Q: The target is a TonB-like protein from Dinghuibacter: MRRLLTLLILGCALHTYAQKADTLLISPHTQDRTQILRKVDTLPVYPGGAQAWVRDLKSAVKRNSASIDDDGIASMGECELEFVVWYDGTAGNVRALTMGNSRLAEVAADFINHTKGWIPAKQHGIVVNTYLKVKVKYP

The starting binder is a nanobody, numbered sequentially along its chain: QVQLQESGGGLVQPGGSLRLSCAASGSISGINRRGWYRQAPGKQREPVAISVTESKLHYAEPVKGRFTISRDNAQNKVYLQMNSLKPEDTAVYYCWLYDLDTEEESWGQGTQVTVSS

The two are predicted to dock like this:
């Protein structure tokens, strides 16, 4: 029997255990540094903020425009990528969700993989890894 | 502001040919890319032929060898020669211009191409 004990006994913070098989309370001693969260209290912040993020990504695409143009129609449109911002402020694990074999996706992924200095995500005051998504349009 | 006007669409039998023309007017402030997109009913608009420069041309796989894009820079026109037309080429064809200086896209209103026996 679970303790949605919430209820229970301990007059402390007992309302938090899951009503089903899983407990939803996050404990520091169960935190796995390889865990990557999709929902967090505080999202990561790129160095210089959202304006710098947009500017730097656009700049990377523009610097590679000749090779993207040579890819032709495969690179024309909107590419969506998912990646991880790690607890150490680096980014990685980039996957193209659309346009996966395009030069546009490759350029964007390479840029993301070399970013650093992110303020990482936090969950319950603890620095964590999290997924982010981005869309890149070409031209 | 750039305005694009397509012409040359119509009804044609399979195996036939059409030539689409697109005239551009208004302020075009430099180097621009041109192209043709198409949209069949119930589908998303897709690129068909893109002219990055007069000699750097790209074609969608279903139209390679059948369609040819060309430009007349003196008259600010772009053309699409469509040969060996198939029923699956039936769509509204849109002229497209991308101005590299302003980073703005411009679209025509579209011209219907129908390939049917």
């Amino acid at each position: 029997m679970r303790r949605l004990l919430t209820l229970l006994i301990l007059g402390c913070a007992l309302h938090t255990y899951a009503q089903k098989a899983d407990t939803l309370l996050i404990s520091p001693h169960t935190q796995d540094r390889t865990q990557i969260l999709r929902k967090v209290d505080t999202l990561p912040v790129y160095p210089g903020g959202a304006q710098a993020w947009v500017r730097d990504l656009k700049s990377a695409v523009k610097r590679n425009s000749a090779s993207i143009d040579d890819d032709g129609i495969a690179s024309m449109g909107e590419c969506e990528l998912e990646f991880v911002v790690w607890y150490d402020g680096t980014a990685g694990n980039v996957r193209a969700l659309t346009m996966g074999n395009s030069r546009l996706a490759e350029v964007a992924a390479d840029f993301i993989n070399h970013t650093k200095g992110w303020i990482p995500a936090k969950q319950h005051g603890i620095v964590v890894n999290t997924y982010l998504k981005v869309k890149v349009k070409y031209p | 502001q750039v305005q694009l006007q397509e012409s040359g669409g119509g009804l044609v039998q399979p195996g036939g040919s059409l030539r689409l023309s697109c005239a551009a007017s208004g302020s075009i402030s430099g180097i621009n890319r041109r192209g043709w997109y198409r949209q069949a009913p119930g589908k998303q608009r897709e690129p068909v032929a893109i002219s990055v420069t007069e000699s750097k041309l790209h074609y969608a796989e279903p139209v390679k060898g059948r369609f040819t894009i060309s430009r007349d820079n003196a008259q600010n026109k772009v053309y699409l020669q469509m040969n060996s037309l198939k029923p699956e080429d039936t769509a509204v064809y849109y002229c497209w211009l991308y101005d590299l200086d302003t980073e703005e896209e411009s679209w025509g209103q579209g011209t219907q191409v129908t390939v049917s026996s």

A: All structures and outcomes here are computed predictions rather than measurements.

Q: I'm deciding whether to order the E103D design. Does it bind better or worse than the starting nanobody?

A: Worse; predicted binding drops. E103, in the binder's CDR3 loop, forms a salt bridge with target K62, while D103 cannot be placed with confidence. Aspartate keeps the negative charge but is a carbon shorter, so it may not reach the lysine. The starting design remains the running best.

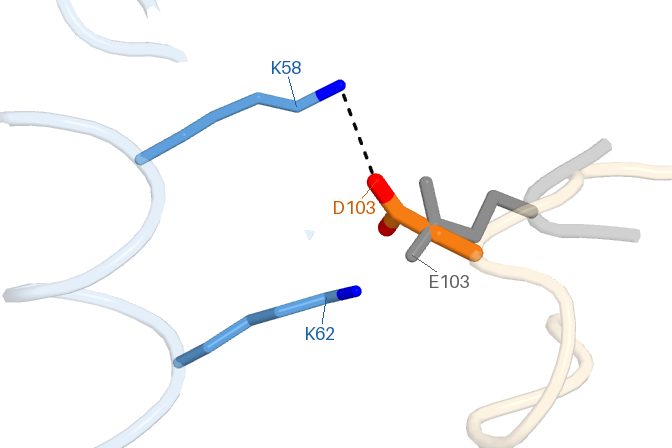
E103D is shown with the old side chain in gray, the new one in orange, and target K58 and K62 in blue. The close-ups each come from a single predicted structure, whose polar contacts are dashed; the text follows the consensus of the predictions, so the two can differ.

Q: Is the nanobody a worse binder after Y98D, or a better one?

A: It is predicted to bind worse. The binder's Y98, also in CDR3, rests against target P139, and the aspartate has no reliable modelled position. A broad aromatic ring makes a good partner for proline, and a small charged group probably cannot supply that surface.

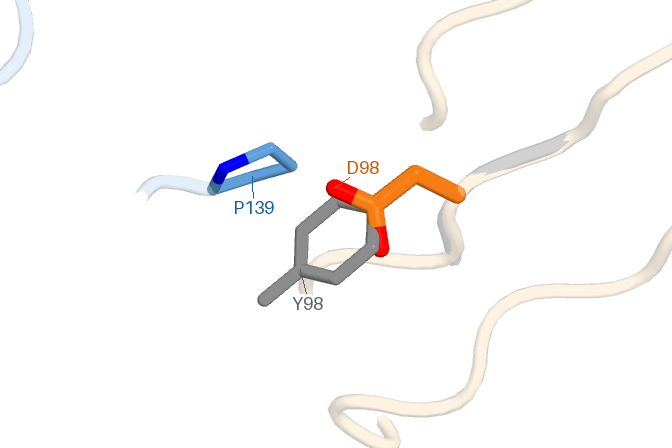
Y98D is laid onto the earlier design's pose, beside target P139.

Q: In which direction does H58T shift affinity for the target?

A: Upward; predicted affinity rises. In CDR2, the binder's H58 hydrogen-bonds to the backbone of target D69 and lies against target D70 and G72. T58 instead sits against target G72 and I73 and hydrogen-bonds to the I73 backbone, while binder K56 gains close contact with target D70. Threonine's compact pairing of a hydroxyl and a methyl group seems to suit a spot offering both exposed backbone and a nonpolar side chain. H58T is carried forward.

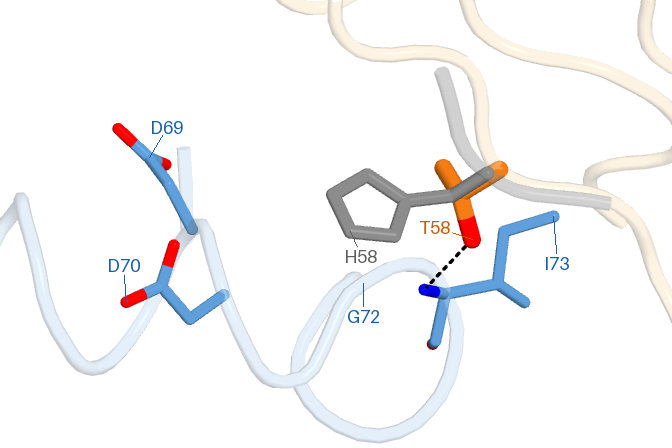
H58T is shown with target D69, D70, G72 and I73.

Q: Does I50F undermine or build on what the running best does well?

A: It undermines it, with a large drop in predicted binding. The binder's I50, in CDR2, nestles against target I73 and M76, but no dependable arrangement emerges for phenylalanine. Both side chains are hydrophobic, so the likely trouble is fitting a bulky, rigid ring into this space.

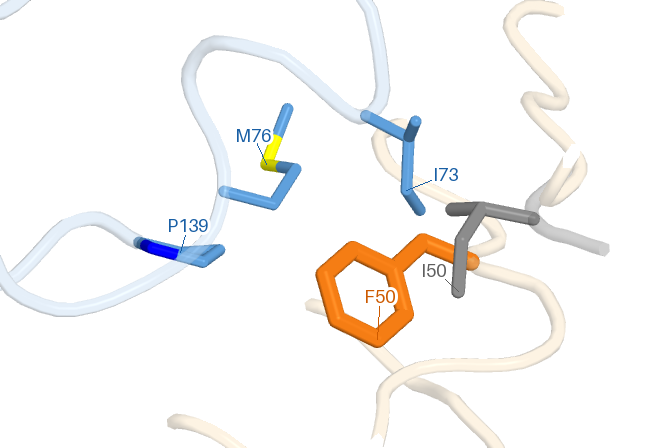
I50F is shown with target I73, M76 and P139.

Q: Suppose I order E103D on top of H58T. Does it bind better or worse than the running best?

A: Worse; modelled binding falls. In this background, binder E103 forms salt bridges with target K58 and K62, whereas the placement of D103 is uncertain. Glutamate's extra length plausibly lets it reach these lysines, which lie about a helical turn apart.

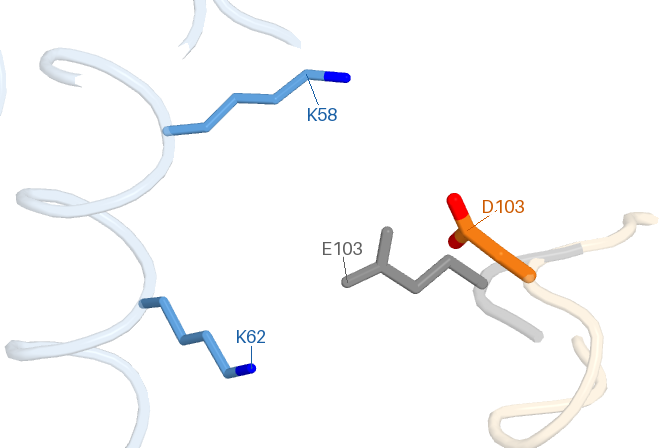
E103D is shown near target K58 and K62.

Q: Is the design with I50V a worse binder than the running best?

A: No, it is predicted to bind better. Valine at this CDR2 position touches target I73 and M76 just as isoleucine does, so the contacts alone don't explain the gain. Trimming a carbon while keeping a branched, nonpolar side chain may ease a tight fit, which would agree with the phenylalanine result. I50V joins H58T in the running best.

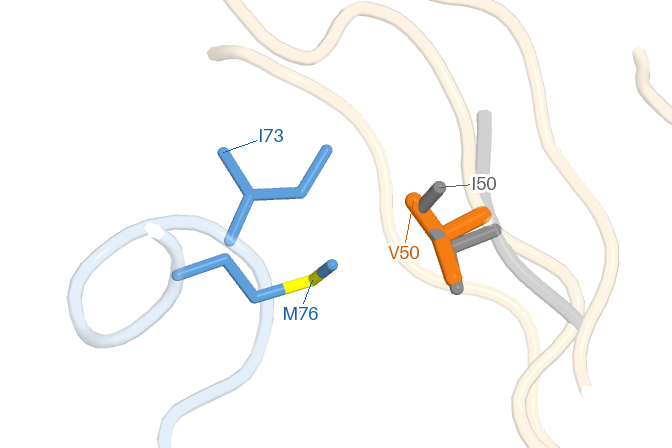
I50V is shown with target I73 and M76.

Q: Which way does E103D shift affinity with H58T and I50V both in place?

A: Downward; affinity is expected to drop. Binder E103 pairs with target K58 and K62, while D103 makes no consistent contact with the target. The same outcome across these backgrounds suggests that the charge helps only when the side chain is long enough to deliver it.

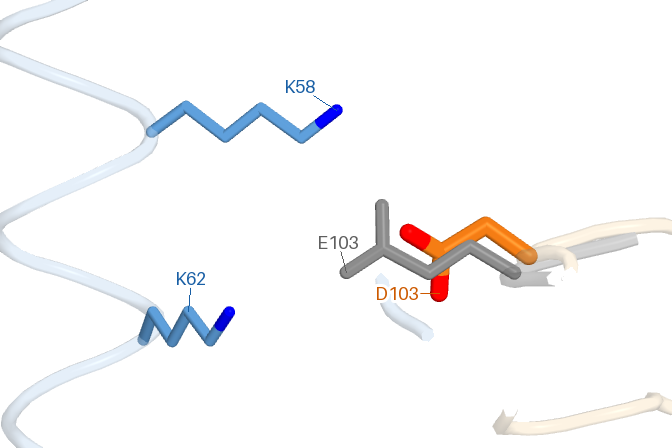
E103D appears alongside target K58 and K62.

Q: Does T58G undermine what the running best does against the target?

A: Yes, predicted binding falls sharply. The binder's T58 fits against target G72 and I73 and hydrogen-bonds to the I73 backbone; with glycine, the geometry is unresolved. Removing the side chain takes away both packing surface and the hydroxyl, and it may also make CDR2 more flexible.

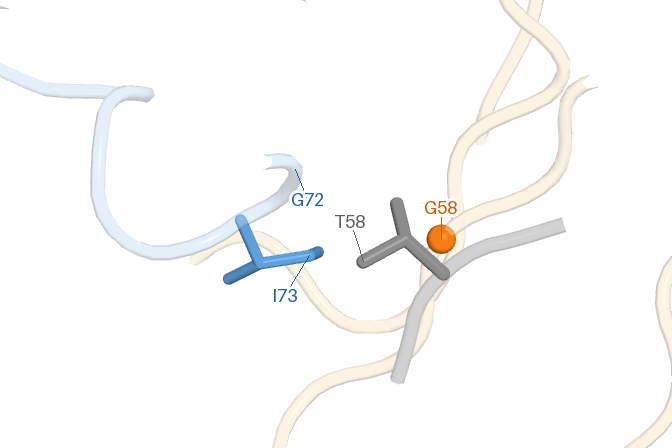
T58G is shown with target G72 and I73.

Q: I'm considering ordering K56Y. Is its binding better or worse than that of the running best?

A: Far worse, by prediction. The binder's K56, in CDR2, lies against target D70 and forms a salt bridge with it. Tyrosine cannot be positioned reliably there. It replaces a flexible, positively charged side chain with a neutral ring, which probably leaves the target's aspartate without a suitable partner.

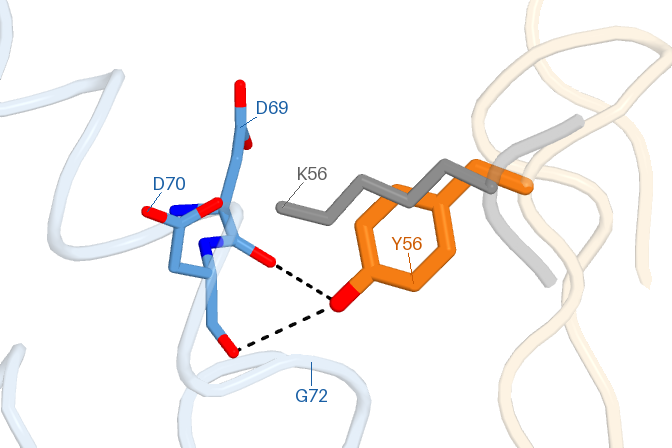
K56Y is shown with target D69, D70 and G72.

Q: Does R33N make a worse binder than the running best?

A: Yes, it is modelled to bind much worse. The binder's R33, in CDR1, forms a salt bridge with target D69, and the asparagine has no trustworthy placement. Asparagine can make hydrogen bonds, but it lacks arginine's charge and length, either of which may matter for engaging this acidic stretch of helix.

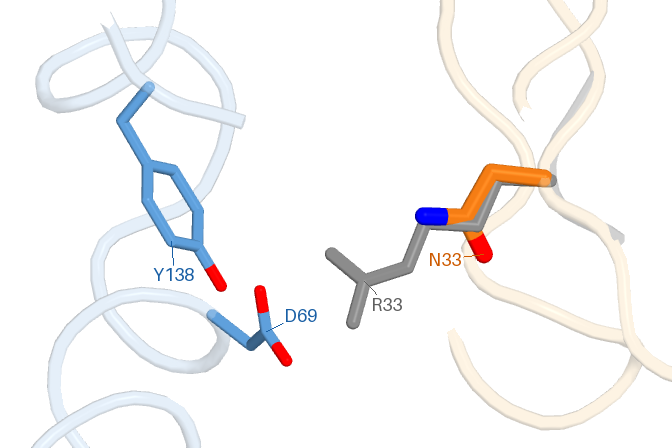
R33N is laid onto the earlier design's pose, with target D69 and Y138.

Q: Predict the direction in which R33H moves affinity.

A: Downward; computed affinity drops. The salt bridge from binder R33 to target D69 gives way to only a glancing contact with that residue. Histidine is shorter and mostly uncharged at neutral pH, so it is probably a poor substitute, although the loss is smaller than with asparagine.

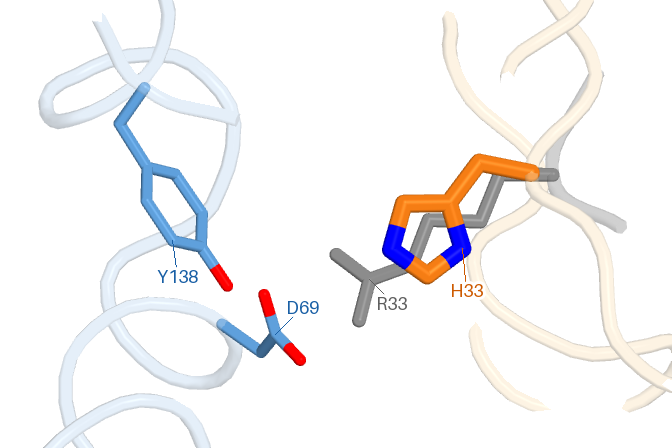
R33H is shown with target D69 and Y138.

Q: Does S29A build on the running best or undermine it?

A: It undermines it; predicted binding is weaker. Neither serine nor alanine at this CDR1 position keeps in contact with the target, so the contacts don't explain the result. The serine hydroxyl might help shape the binder's loop, but that is conjecture.

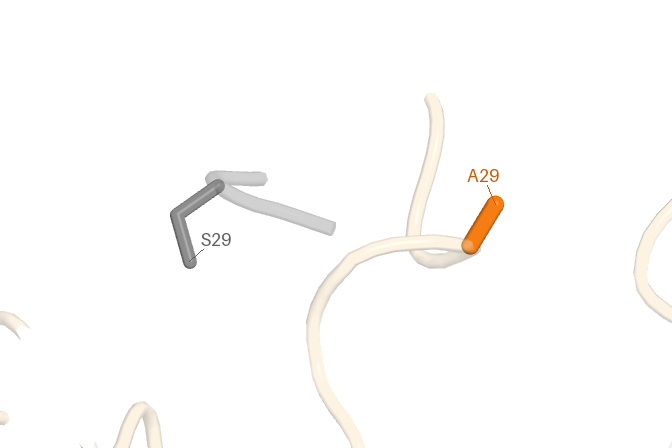
S29A is shown with the old binder laid onto the new pose and no target residue close enough to draw.

Q: If I order E105Q, should I expect better or worse binding than the running best?

A: Worse; predicted binding drops. The binder's E105, in CDR3, forms a salt bridge with target K137, whereas neutral Q105 leans on target P139. Elsewhere, binder Y37 and P47 gain contact with target M76, and binder K56 gains a hydrogen bond to the backbone of target D70. However, the salt bridges from binder R33 to target D69 and from binder E103 to target K58 disappear, as does binder W96's contact with target P139. The charge at 105 may therefore help hold the wider interface in register.

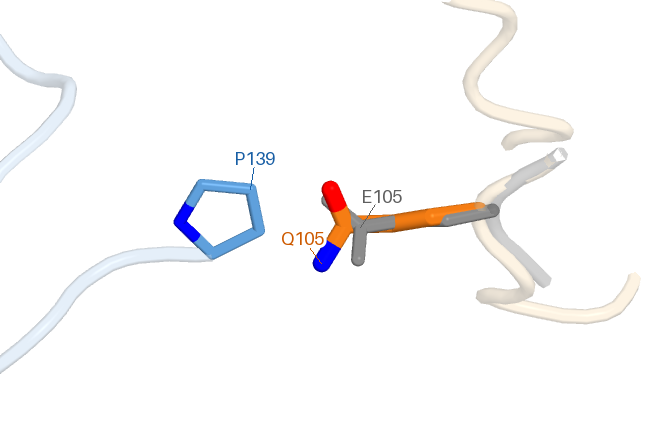
E105Q is shown near target P139, with the old binder laid onto the new pose.

Q: Is the binder worse after E103Q than the running best is?

A: Yes, it is predicted to bind far worse. Binder E103's salt bridges to target K58 and K62 are exchanged for a glutamine of uncertain position. Glutamine has about the same length as glutamate but no charge. Taken with E103D, this suggests that the position needs both charge and reach, with charge the more costly to lose.

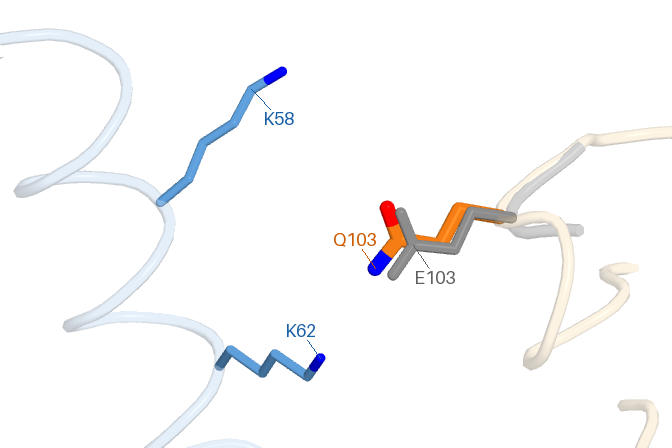
E103Q is shown with target K58 and K62.

Q: In which direction does Y98V take affinity?

A: Steeply downward, in the prediction. Binder Y98 lies against target P139, while no clear arrangement is found for valine. Since both aspartate and valine fare poorly here, being nonpolar is apparently not enough, and the tyrosine's size or flat ring probably matters.

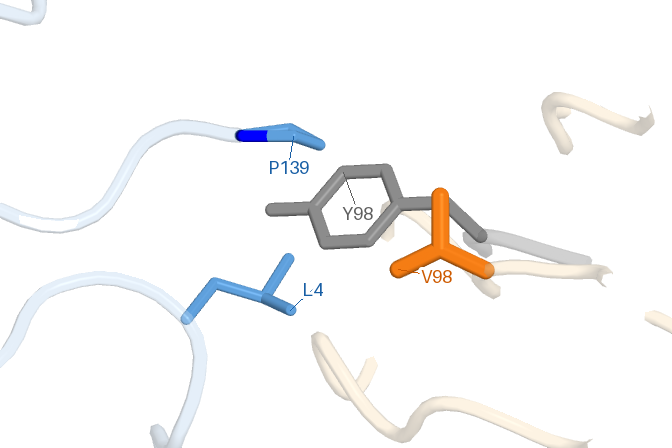
Y98V is shown with target L4 and P139.

Q: Does T58L undermine the running best or add to it?

A: It undermines it; modelled binding weakens. Leucine at binder position 58 still touches target G72 and I73, but threonine's hydrogen bond to the I73 backbone is gone, and binder V50 loses contact with target I73. The retained packing may be why leucine costs less than glycine, while threonine seems to offer the better combination of size and polarity.

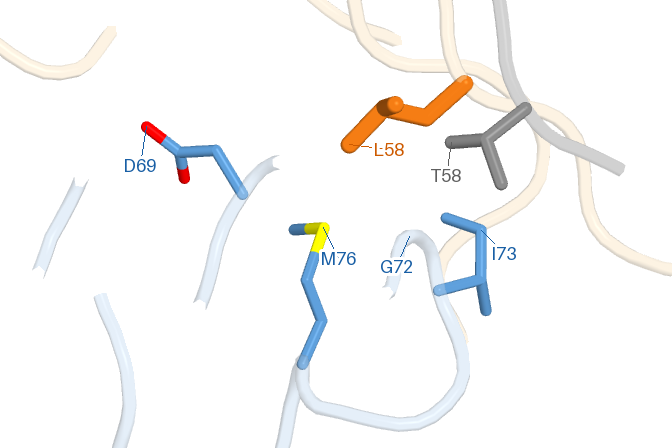
T58L is shown with target D69, G72, I73 and M76.

Q: I'm weighing an order for R33Y. Does it bind better or worse than the running best?

A: Worse; binding is expected to drop. Tyrosine at this CDR1 position hydrogen-bonds to target D69 and Y138 and rests on target P139, but it cannot form arginine's salt bridge with D69. Asparagine, histidine and tyrosine all fall short, which points to the value of a long, positively charged side chain here.

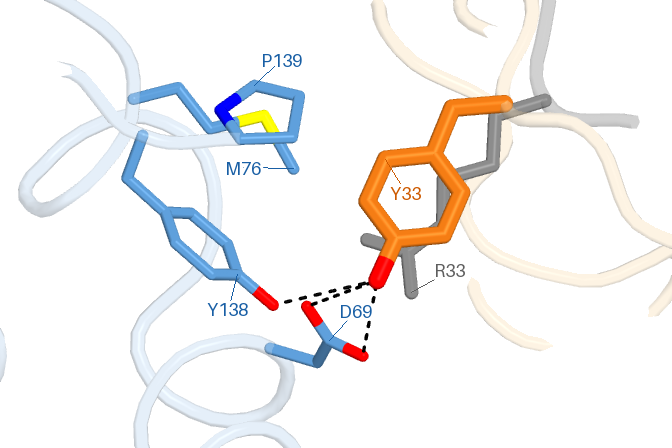
R33Y is shown with target D69, M76, Y138 and P139.

Q: Is the design with L100E a worse binder than the running best?

A: No, it is predicted to bind better. Neither leucine nor glutamate at this CDR3 position makes a lasting contact with the target. Elsewhere, binder R33 gains contact with target P139, and binder V50 loses contact with target I73. These shifts don't clearly explain the gain, which might come indirectly from loop shape or longer-range electrostatics. L100E is carried forward.

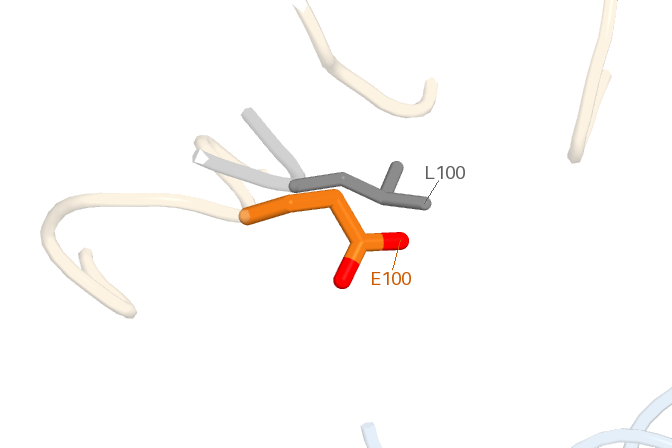
L100E is shown with no target residue near enough to draw.

Q: Which design is the best overall?

A: The one carrying I50V/H58T/L100E. It is predicted to bind far better than the starting nanobody, with moderate confidence in its modelled interface.

Its sequence is: QVQLQESGGGLVQPGGSLRLSCAASGSISGINRRGWYRQAPGKQREPVAVSVTESKLTYAEPVKGRFTISRDNAQNKVYLQMNSLKPEDTAVYYCWLYDEDTEEESWGQGTQVTVSS

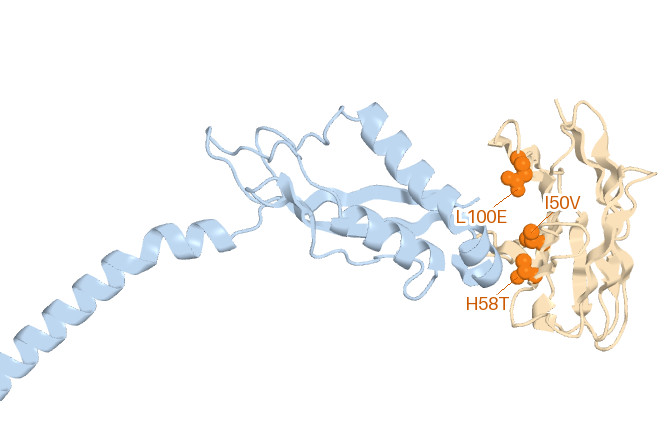
The whole final complex is shown with the target in pale blue, the binder in pale orange, and the I50V/H58T/L100E side chains as orange spheres.

Q: What does this target want from a binder?

A: The predictions favor matched charges around a closely fitted nonpolar patch. The target's acidic D69 and D70 pair with long, positive side chains, the binder's R33 and K56, and R33 also engages target Y138 and P139. The target's lysines pair with glutamates: binder E103 with target K58 and K62, and binder E105 with target K137.

For the nonpolar patch, the predictions favor a small branched valine at binder position 50, against target M76, and a tyrosine at binder position 98, against target P139. At binder position 58 they favor threonine, which fits against target G72 and I73 while hydrogen-bonding to the backbone. Binder W96 also covers target M76 and P139, binder V52 meets target D69, and the binder's framework P47 meets target I73, though no replacement tests these positions. Away from direct contact, glutamate is preferred to leucine at binder position 100, and serine to alanine at 29, for unclear reasons.

The predictions argue against neutralizing the binder's salt-bridging residues, shortening E103, putting a bulky ring at 50, swapping the ring at 98 for a small side chain, or trading T58 for glycine or leucine. Even when a neutral replacement makes new contacts, as with R33Y and E105Q, predicted binding is stronger with the original charge pair.